Scientist: What surface does the binder cover on this target, the DapH/DapD/GlmU-related protein from Anaplasma marginale? We start with a 76-residue minibinder.

Target, possibly a single domain: MIVHPYVVFGAGVAVEPGAEILSYSHLEFCHIKKGAIVGPFARVRGNSTIDRGCVVGNFVEIKESSLGEMSKVKHLSYLGNSTIGKNTNVGAGTVICNYDGRNKQHSDIGNNCFVGANSTIVSPISVGDNATIAAGSVITEDLPPRSLGIARSRQTTKPEYKTRR

Starting binder: DPYLRFIVQGGLSSEQATAALALFQKLQKKEITFEEMRDYMRKNHGVDATLADEGSTRTINFVVSEVDKKERERLQ

Predicted starting complex, target first:
Amino acid sequence: MIVHPYVVFGAGVAVEPGAEILSYSHLEFCHIKKGAIVGPFARVRGNSTIDRGCVVGNFVEIKESSLGEMSKVKHLSYLGNSTIGKNTNVGAGTVICNYDGRNKQHSDIGNNCFVGANSTIVSPISVGDNATIAAGSVITEDLPPRSLGIARSRQTTKPEYKTRR
Amino acid sequence: DPYLRFIVQGGLSSEQATAALALFQKLQKKEITFEEMRDYMRKNHGVDATLADEGSTRTINFVVSEVDKKERERLQ
Repeated sequence: MIVHPYVVFGAGVAVEPGAEILSYSHLEFCHIKKGAIVGPFARVRGNSTIDRGCVVGNFVEIKESSLGEMSKVKHLSYLGNSTIGKNTNVGAGTVICNYDGRNKQHSDIGNNCFVGANSTIVSPISVGDNATIAAGSVITEDLPPRSLGIARSRQTTKPEYKTRR
Repeated sequence: DPYLRFIVQGGLSSEQATAALALFQKLQKKEITFEEMRDYMRKNHGVDATLADEGSTRTINFVVSEVDKKERERLQ
């Protein structure tokens, strides 16, 4: 493994060969598998598993979750109490809302999914394999395999808009 | 028992970081002492260790030993 300066290791961390941990990442109670890249500025905890070849990027927190082989969560995302399948891309700014004010709820995102940037997933949610979530969507219902979920306002354009002076 | 963590302070090599993590896990299981880990890492990997006691947390810092670095630089 390769460990950059200013990485913090807490208890219960296992890191497999070929993994790279970039600066200012904090790891505890997690398993980082072969060839995974974590950081910089990542946090992985709560018995999370980062499978072979995954990318966990900057300002990403993974908690009580598993990220399947070759999946990517590259920027500004929170994944809590979740299972992410293989080869899934989680767009920047995605939040899994795992706490409903009383209980933690679990979400599953399947294989070969594309989660658009700034998606909000209100657990519990199941997203089938090969599904796509459109950017900026708030997902409150399960998605079947090979579907497209769009849950954002329709754009309105007011041409030649003038600001009041 | 305090919560143990360790911080990588200077660019450790892959071999140095791997050894440090393995010994840290043994330290957490109380299979070795901090002094045994420190002495092993210094002797075998040229890495020094310091321990900071922060009440409920103990922090271990690993850096390349200045003494061992100077000694290696003088040897041919």

Colleague: It covers a largely hydrophobic patch of strands and loops near the target's N terminus. The binder's first strand pairs with the target's backbone at Tyr6, Val7 and Phe9, and its first helix lies alongside. All structures and outcomes here are computed predictions, and none is a measurement.

Scientist: What happens with leucine in place of the binder's Gln9 and tyrosine in place of Leu21?

Colleague: The variant ranks about the same, so the baseline stays. Loop position 9 only grazes the target either way. On the helix, Tyr21 keeps leucine's contacts with target Met1, Phe9 and Val15, reaches Val3, and hydrogen-bonds to the Val13 backbone. Losses elsewhere, including binder Ser14's bond to target Met1, may offset that.

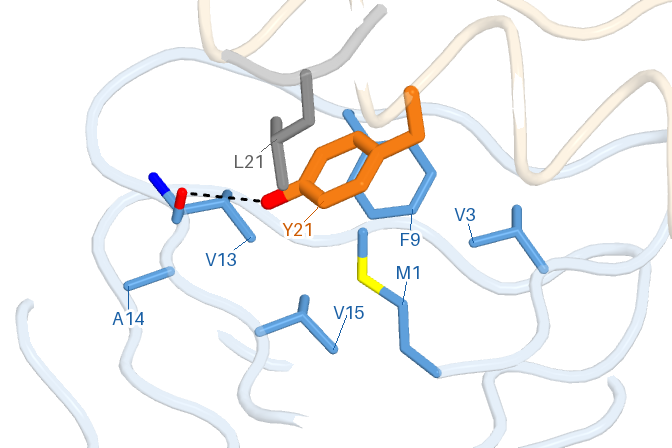
Tyrosine in place of Leu21 near target Met1, Phe9 and Val13, with the old side chain gray, the new one orange and target residues blue. Only one of the repeated predictions is pictured each time, with dashes for its possible hydrogen bonds; the text counts only contacts that most of the models share.

Scientist: And isoleucine in place of Ala17, with glutamate in place of Gln25?

Colleague: Predicted affinity is higher, and this becomes the baseline. Both sit on the first helix. Ile17 retains alanine's contact with target Val3, though not Met1, and its larger hydrophobic side chain may fill the space better. Position 25 shifts its hydrogen bond from the backbone of target Val13 to that of Gly12. Either swap could be responsible.

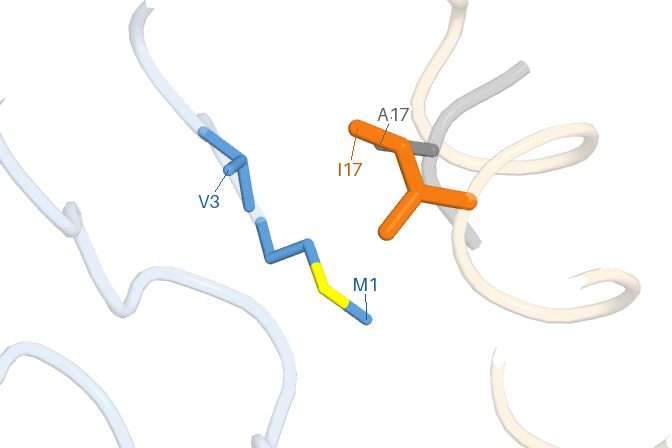
Isoleucine in place of Ala17, beside target Met1 and Val3.

Scientist: What about proline in place of Leu4, isoleucine in place of Arg5 and valine in place of Ile17?

Colleague: That ranks worse and is dropped. In the baseline, strand residues Leu4 and Arg5 graze target Gly10 and rest on target Val8, respectively, while Ile17 meets target Val3. The variant cannot be placed reliably. Proline lacks a backbone NH and might distort the strand, but its effect isn't isolated.

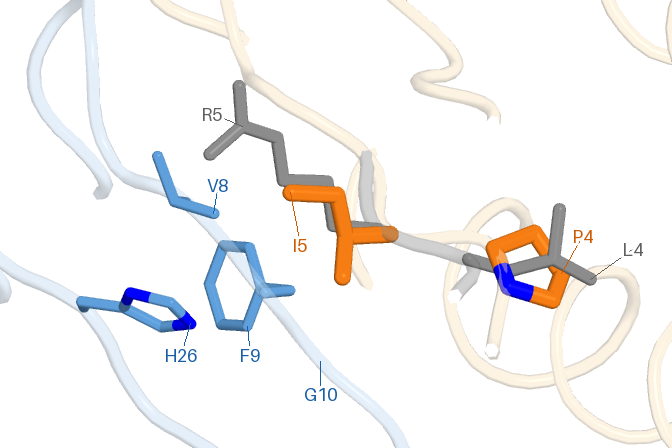
Proline in place of Leu4 and isoleucine in place of Arg5, near target Val8, Phe9 and Gly10.

Scientist: Suppose we put isoleucine in place of Phe6 and serine in place of Asp53?

Colleague: Predicted affinity is lower, so neither is kept. The binder's Phe6 lies against target Phe9 and pairs with its backbone, whereas Asp53, in a loop, has no lasting target contact. The variant's position is uncertain, so contacts can't identify the cause.

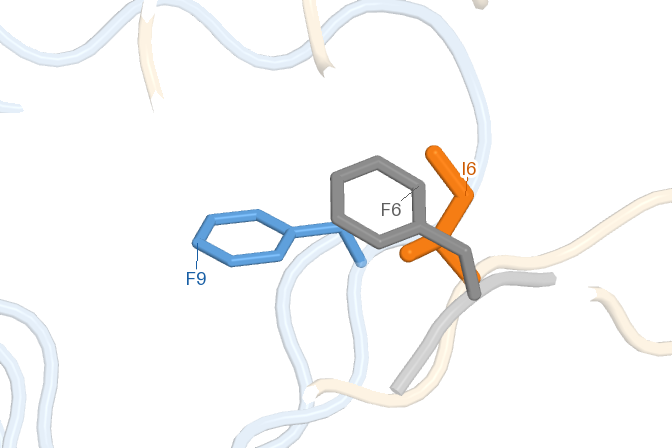
Isoleucine in place of Phe6, beside target Phe9.

Scientist: How about valine in place of Leu21, glycine in place of Phe24 and serine in place of Gln28?

Colleague: The variant ranks far worse, and the baseline stands. The original helix residues cover target Phe9, Gly10 and Ala11, respectively, and no dependable arrangement emerges without them. Shrinking all three probably strips away packing surface, and glycine may also loosen the helix.

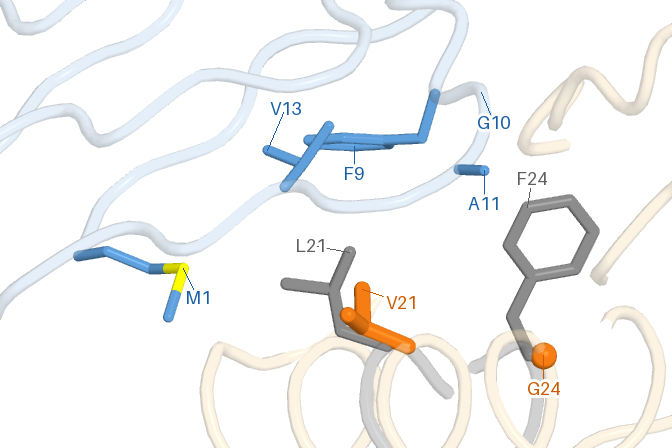
Valine in place of Leu21 and glycine in place of Phe24, with the variant overlaid on the earlier design's pose near target Phe9, Gly10 and Ala11.

Scientist: And isoleucine in place of Phe24, with methionine in place of Glu25?

Colleague: Predicted affinity is much lower, so both are discarded. Binder Phe24 covers target Gly10 and Glu25 bonds to the Gly12 backbone, but the variant has no trustworthy placement. Methionine is poorly suited to that hydrogen bond, and isoleucine, branched close to the backbone, may fit awkwardly.

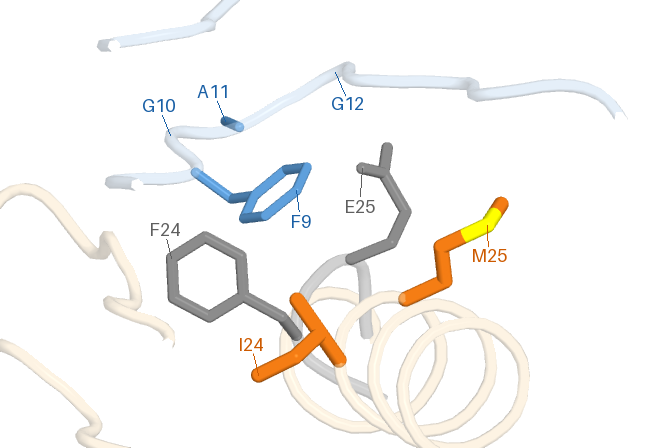
Isoleucine in place of Phe24 and methionine in place of Glu25, near target Gly10 and Gly12.

Scientist: What of methionine in place of Leu4, leucine in place of Phe24 and asparagine in place of Glu25?

Colleague: This ranks better, and all three enter the baseline. Met4 brushes target Phe9 and Ala11 as well as Gly10. Leu24 covers target Gly10 as phenylalanine does, so a ring seems unnecessary. Asn25 only skims target Ala11 and Gly12 here, without glutamate's hydrogen bond. These contacts don't clearly explain the gain.

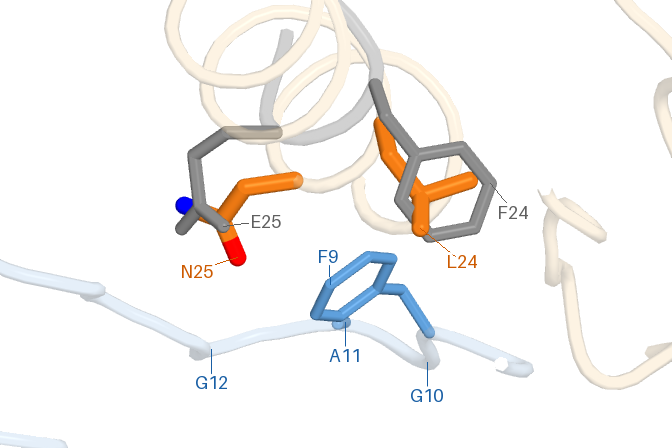
Leucine in place of Phe24 and asparagine in place of Glu25, near target Gly10, Ala11 and Gly12.

Scientist: What about alanine in place of the binder's Val8 and asparagine in place of Leu21?

Colleague: Predicted affinity is far lower, and the baseline is unchanged. Binder Val8 pairs with the backbone of target Tyr6 and Val7 while nestling against Val3, Val7 and Phe9. Binder Leu21 also meets that phenylalanine. The variant finds no clear position, plausibly because smaller or polar side chains leave this greasy patch poorly covered.

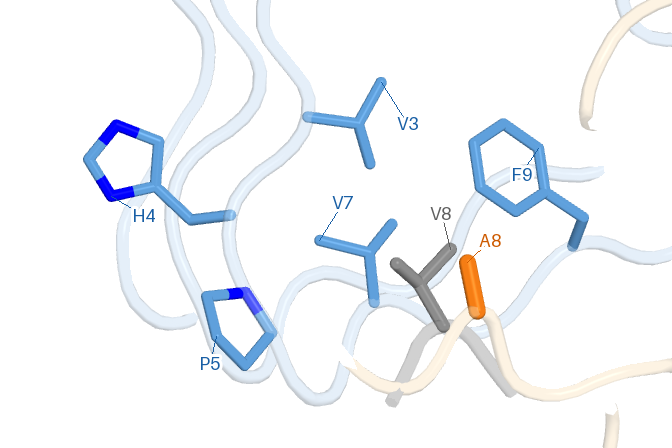
Alanine in place of binder Val8, near target Val3, Val7 and Phe9.

Scientist: And lysine in place of Arg5, with phenylalanine in place of Gln9?

Colleague: That ranks far worse, so neither stays. Binder Arg5 leans on target Val8, and Gln9 lightly touches target Pro5 and Tyr6. The variant's placement is unreliable. Lysine keeps the charge but changes shape, while phenylalanine adds a bulky ring to a loop, and either could matter.

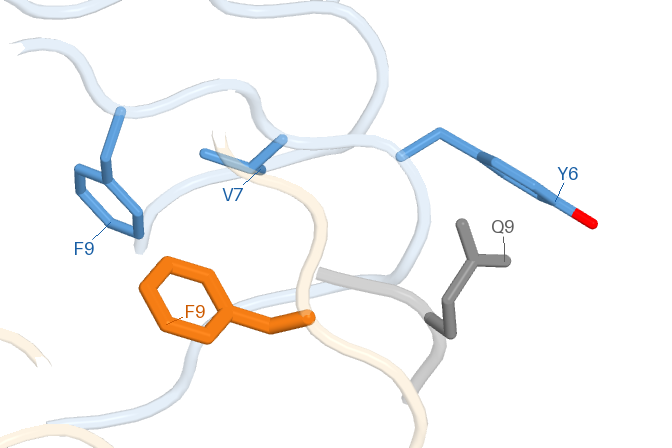
Phenylalanine in place of Gln9, with the variant overlaid on the earlier design's pose near target Tyr6, Val7 and Phe9.

Scientist: What does isoleucine in place of Phe6 do alone?

Colleague: Predicted affinity is essentially unchanged, and the baseline keeps phenylalanine. Ile6 loses the side-chain contact with target Phe9 but preserves the backbone pairing, which suggests that the pairing matters more than the ring.

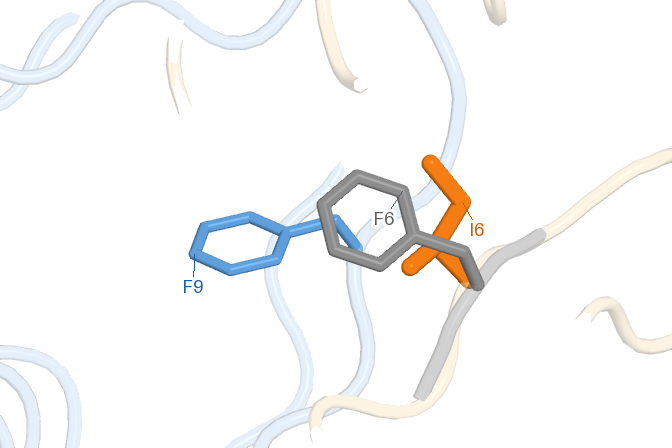
Isoleucine in place of Phe6, next to target Phe9.

Scientist: And isoleucine in place of Phe6 together with alanine in place of Ile60?

Colleague: The pair ranks better and becomes the baseline. Here Ile6 both pairs with target Phe9 and rests against it, as Phe6 does. Position 60, on the binder's third strand, makes no steady target contact before or after. Since Ile6 alone is neutral, alanine appears to make the difference in this combination, perhaps through the binder's own packing.

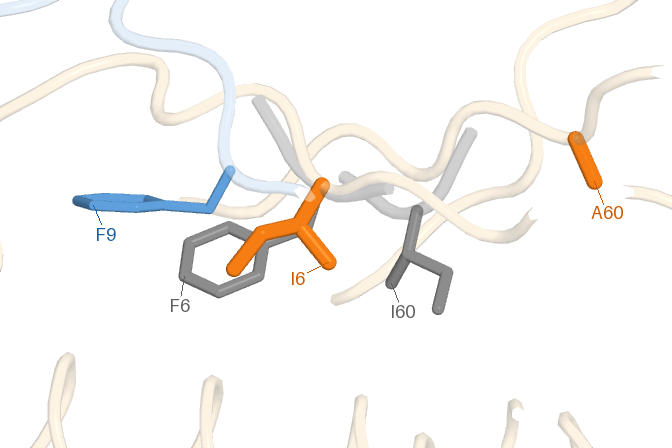
Isoleucine in place of Phe6 and alanine in place of Ile60, with target Phe9 drawn.

Scientist: How does leucine in place of Gln9 fare with glutamate in place of Asn25?

Colleague: It ranks far worse and isn't carried forward. In the current baseline, Gln9 grazes target Pro5, and Asn25 does hydrogen-bond to the target's Gly12 backbone. The variant's arrangement is too uncertain to show what replaces those contacts.

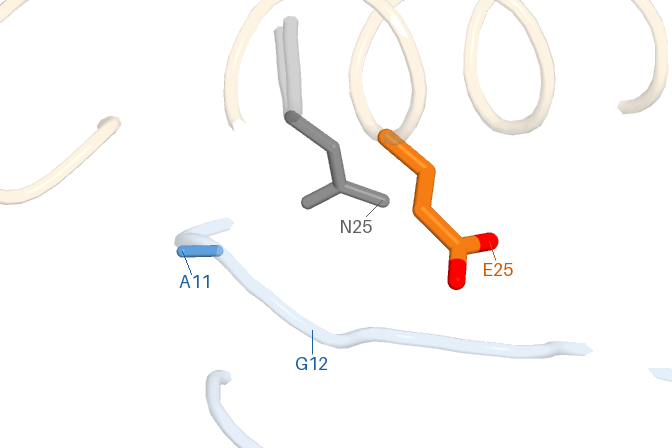
Glutamate in place of Asn25, near target Ala11 and Gly12.

Scientist: What about lysine in place of Pro2?

Colleague: Predicted affinity is higher, so Lys2 joins the baseline. Neither residue has a persistent target contact from this loop, but binder Leu24 now also reaches target Phe9. The benefit may be indirect, perhaps from a freer backbone just before the first strand.

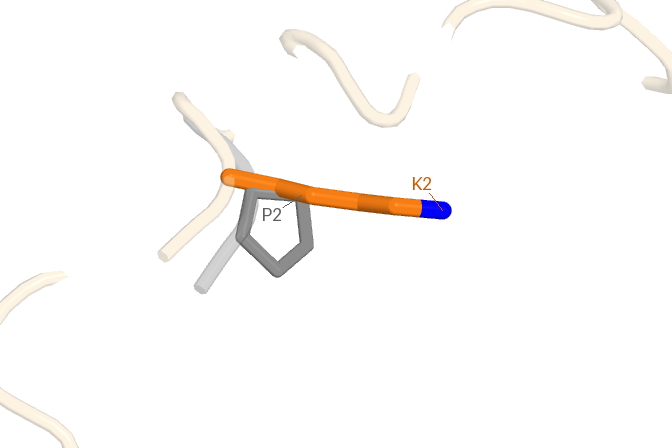
Lysine in place of Pro2, with no target residue close enough to draw.

Scientist: And glutamate in place of Asn25, with glutamate in place of Ser65?

Colleague: This variant ranks worse, leaving the baseline intact. Glu25 keeps the bond to target Gly12 and adds contact with Ala11, while position 65, on the third strand, still doesn't engage the target. Binder Val8, Leu12 and Ile17 gain contacts, but Leu24 leaves target Phe9 and Gly10, and Ser14 loses its bond to target Met1. Those losses may outweigh the gains.

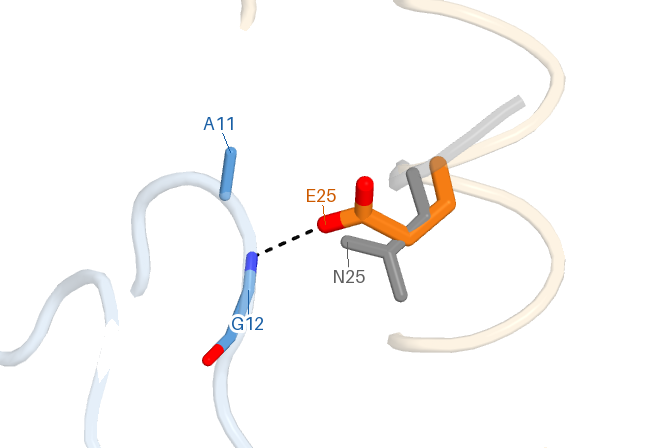
Glutamate in place of Asn25, beside target Ala11 and Gly12.

Scientist: With Lys2 present, what comes of leucine in place of Gln9 and glutamate in place of Asn25?

Colleague: Predicted affinity is much lower, and both are left out. Leu9 rests on target Tyr6, where glutamine only brushes Pro5. Glu25 keeps the bond to target Gly12 and touches Ala11. The added contacts don't explain the drop.

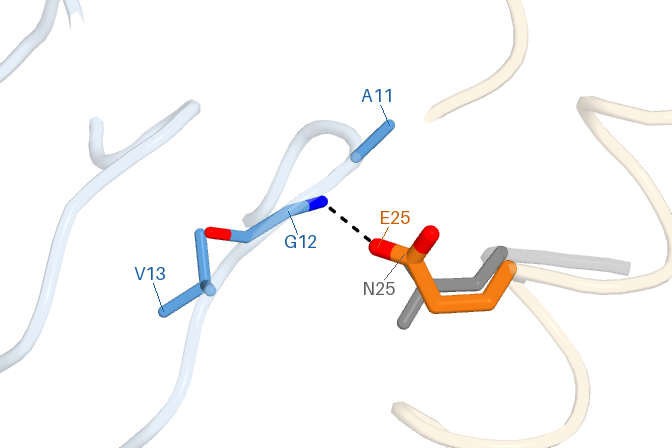
Glutamate in place of Asn25, near target Ala11, Gly12 and Val13.

Scientist: Which design is best overall?

Colleague: The one carrying Lys2, Met4, Ile6, Ile17, Leu24, Asn25 and Ala60. It ranks far better than the start, and its interface is predicted with confidence.

Final binder: DKYMRIIVQGGLSSEQITAALALLNKLQKKEITFEEMRDYMRKNHGVDATLADEGSTRTANFVVSEVDKKERERLQ

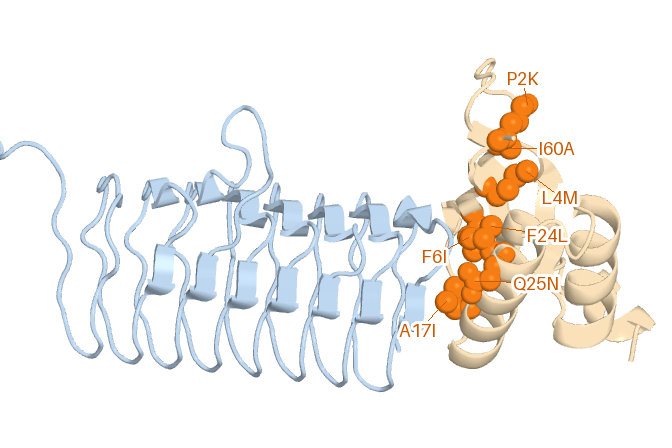
The whole final complex, with the target pale blue, the binder pale orange and side chains that differ from the start as orange spheres.

Scientist: So what does this target want from a binder?

Colleague: The predictions favor a strand whose positions 6 and 8 pair with the backbone of target Tyr6, Val7 and Phe9, with Arg5 and Ile7 resting on target Val8. Hydrophobic side chains at binder positions 6, 8, 21 and 24 surround target Phe9, and Ile17 covers target Met1 and Val3. Around the edge, binder Tyr3 hydrogen-bonds to target Glu28, Ser14 and Asn25 bond to the target's backbone, and Gln28 meets target Ala11. Lys2 and Ala60, the latter alongside Ile6, seem to help indirectly.

The predictions disfavor combinations that shrink the hydrophobic side chains or put proline in the strand. Variants with a hydrophobic residue at binder position 9 never improve, and those trading Asn25 for glutamate all rank worse. Those warnings come from combined swaps, so no single residue is shown to be at fault.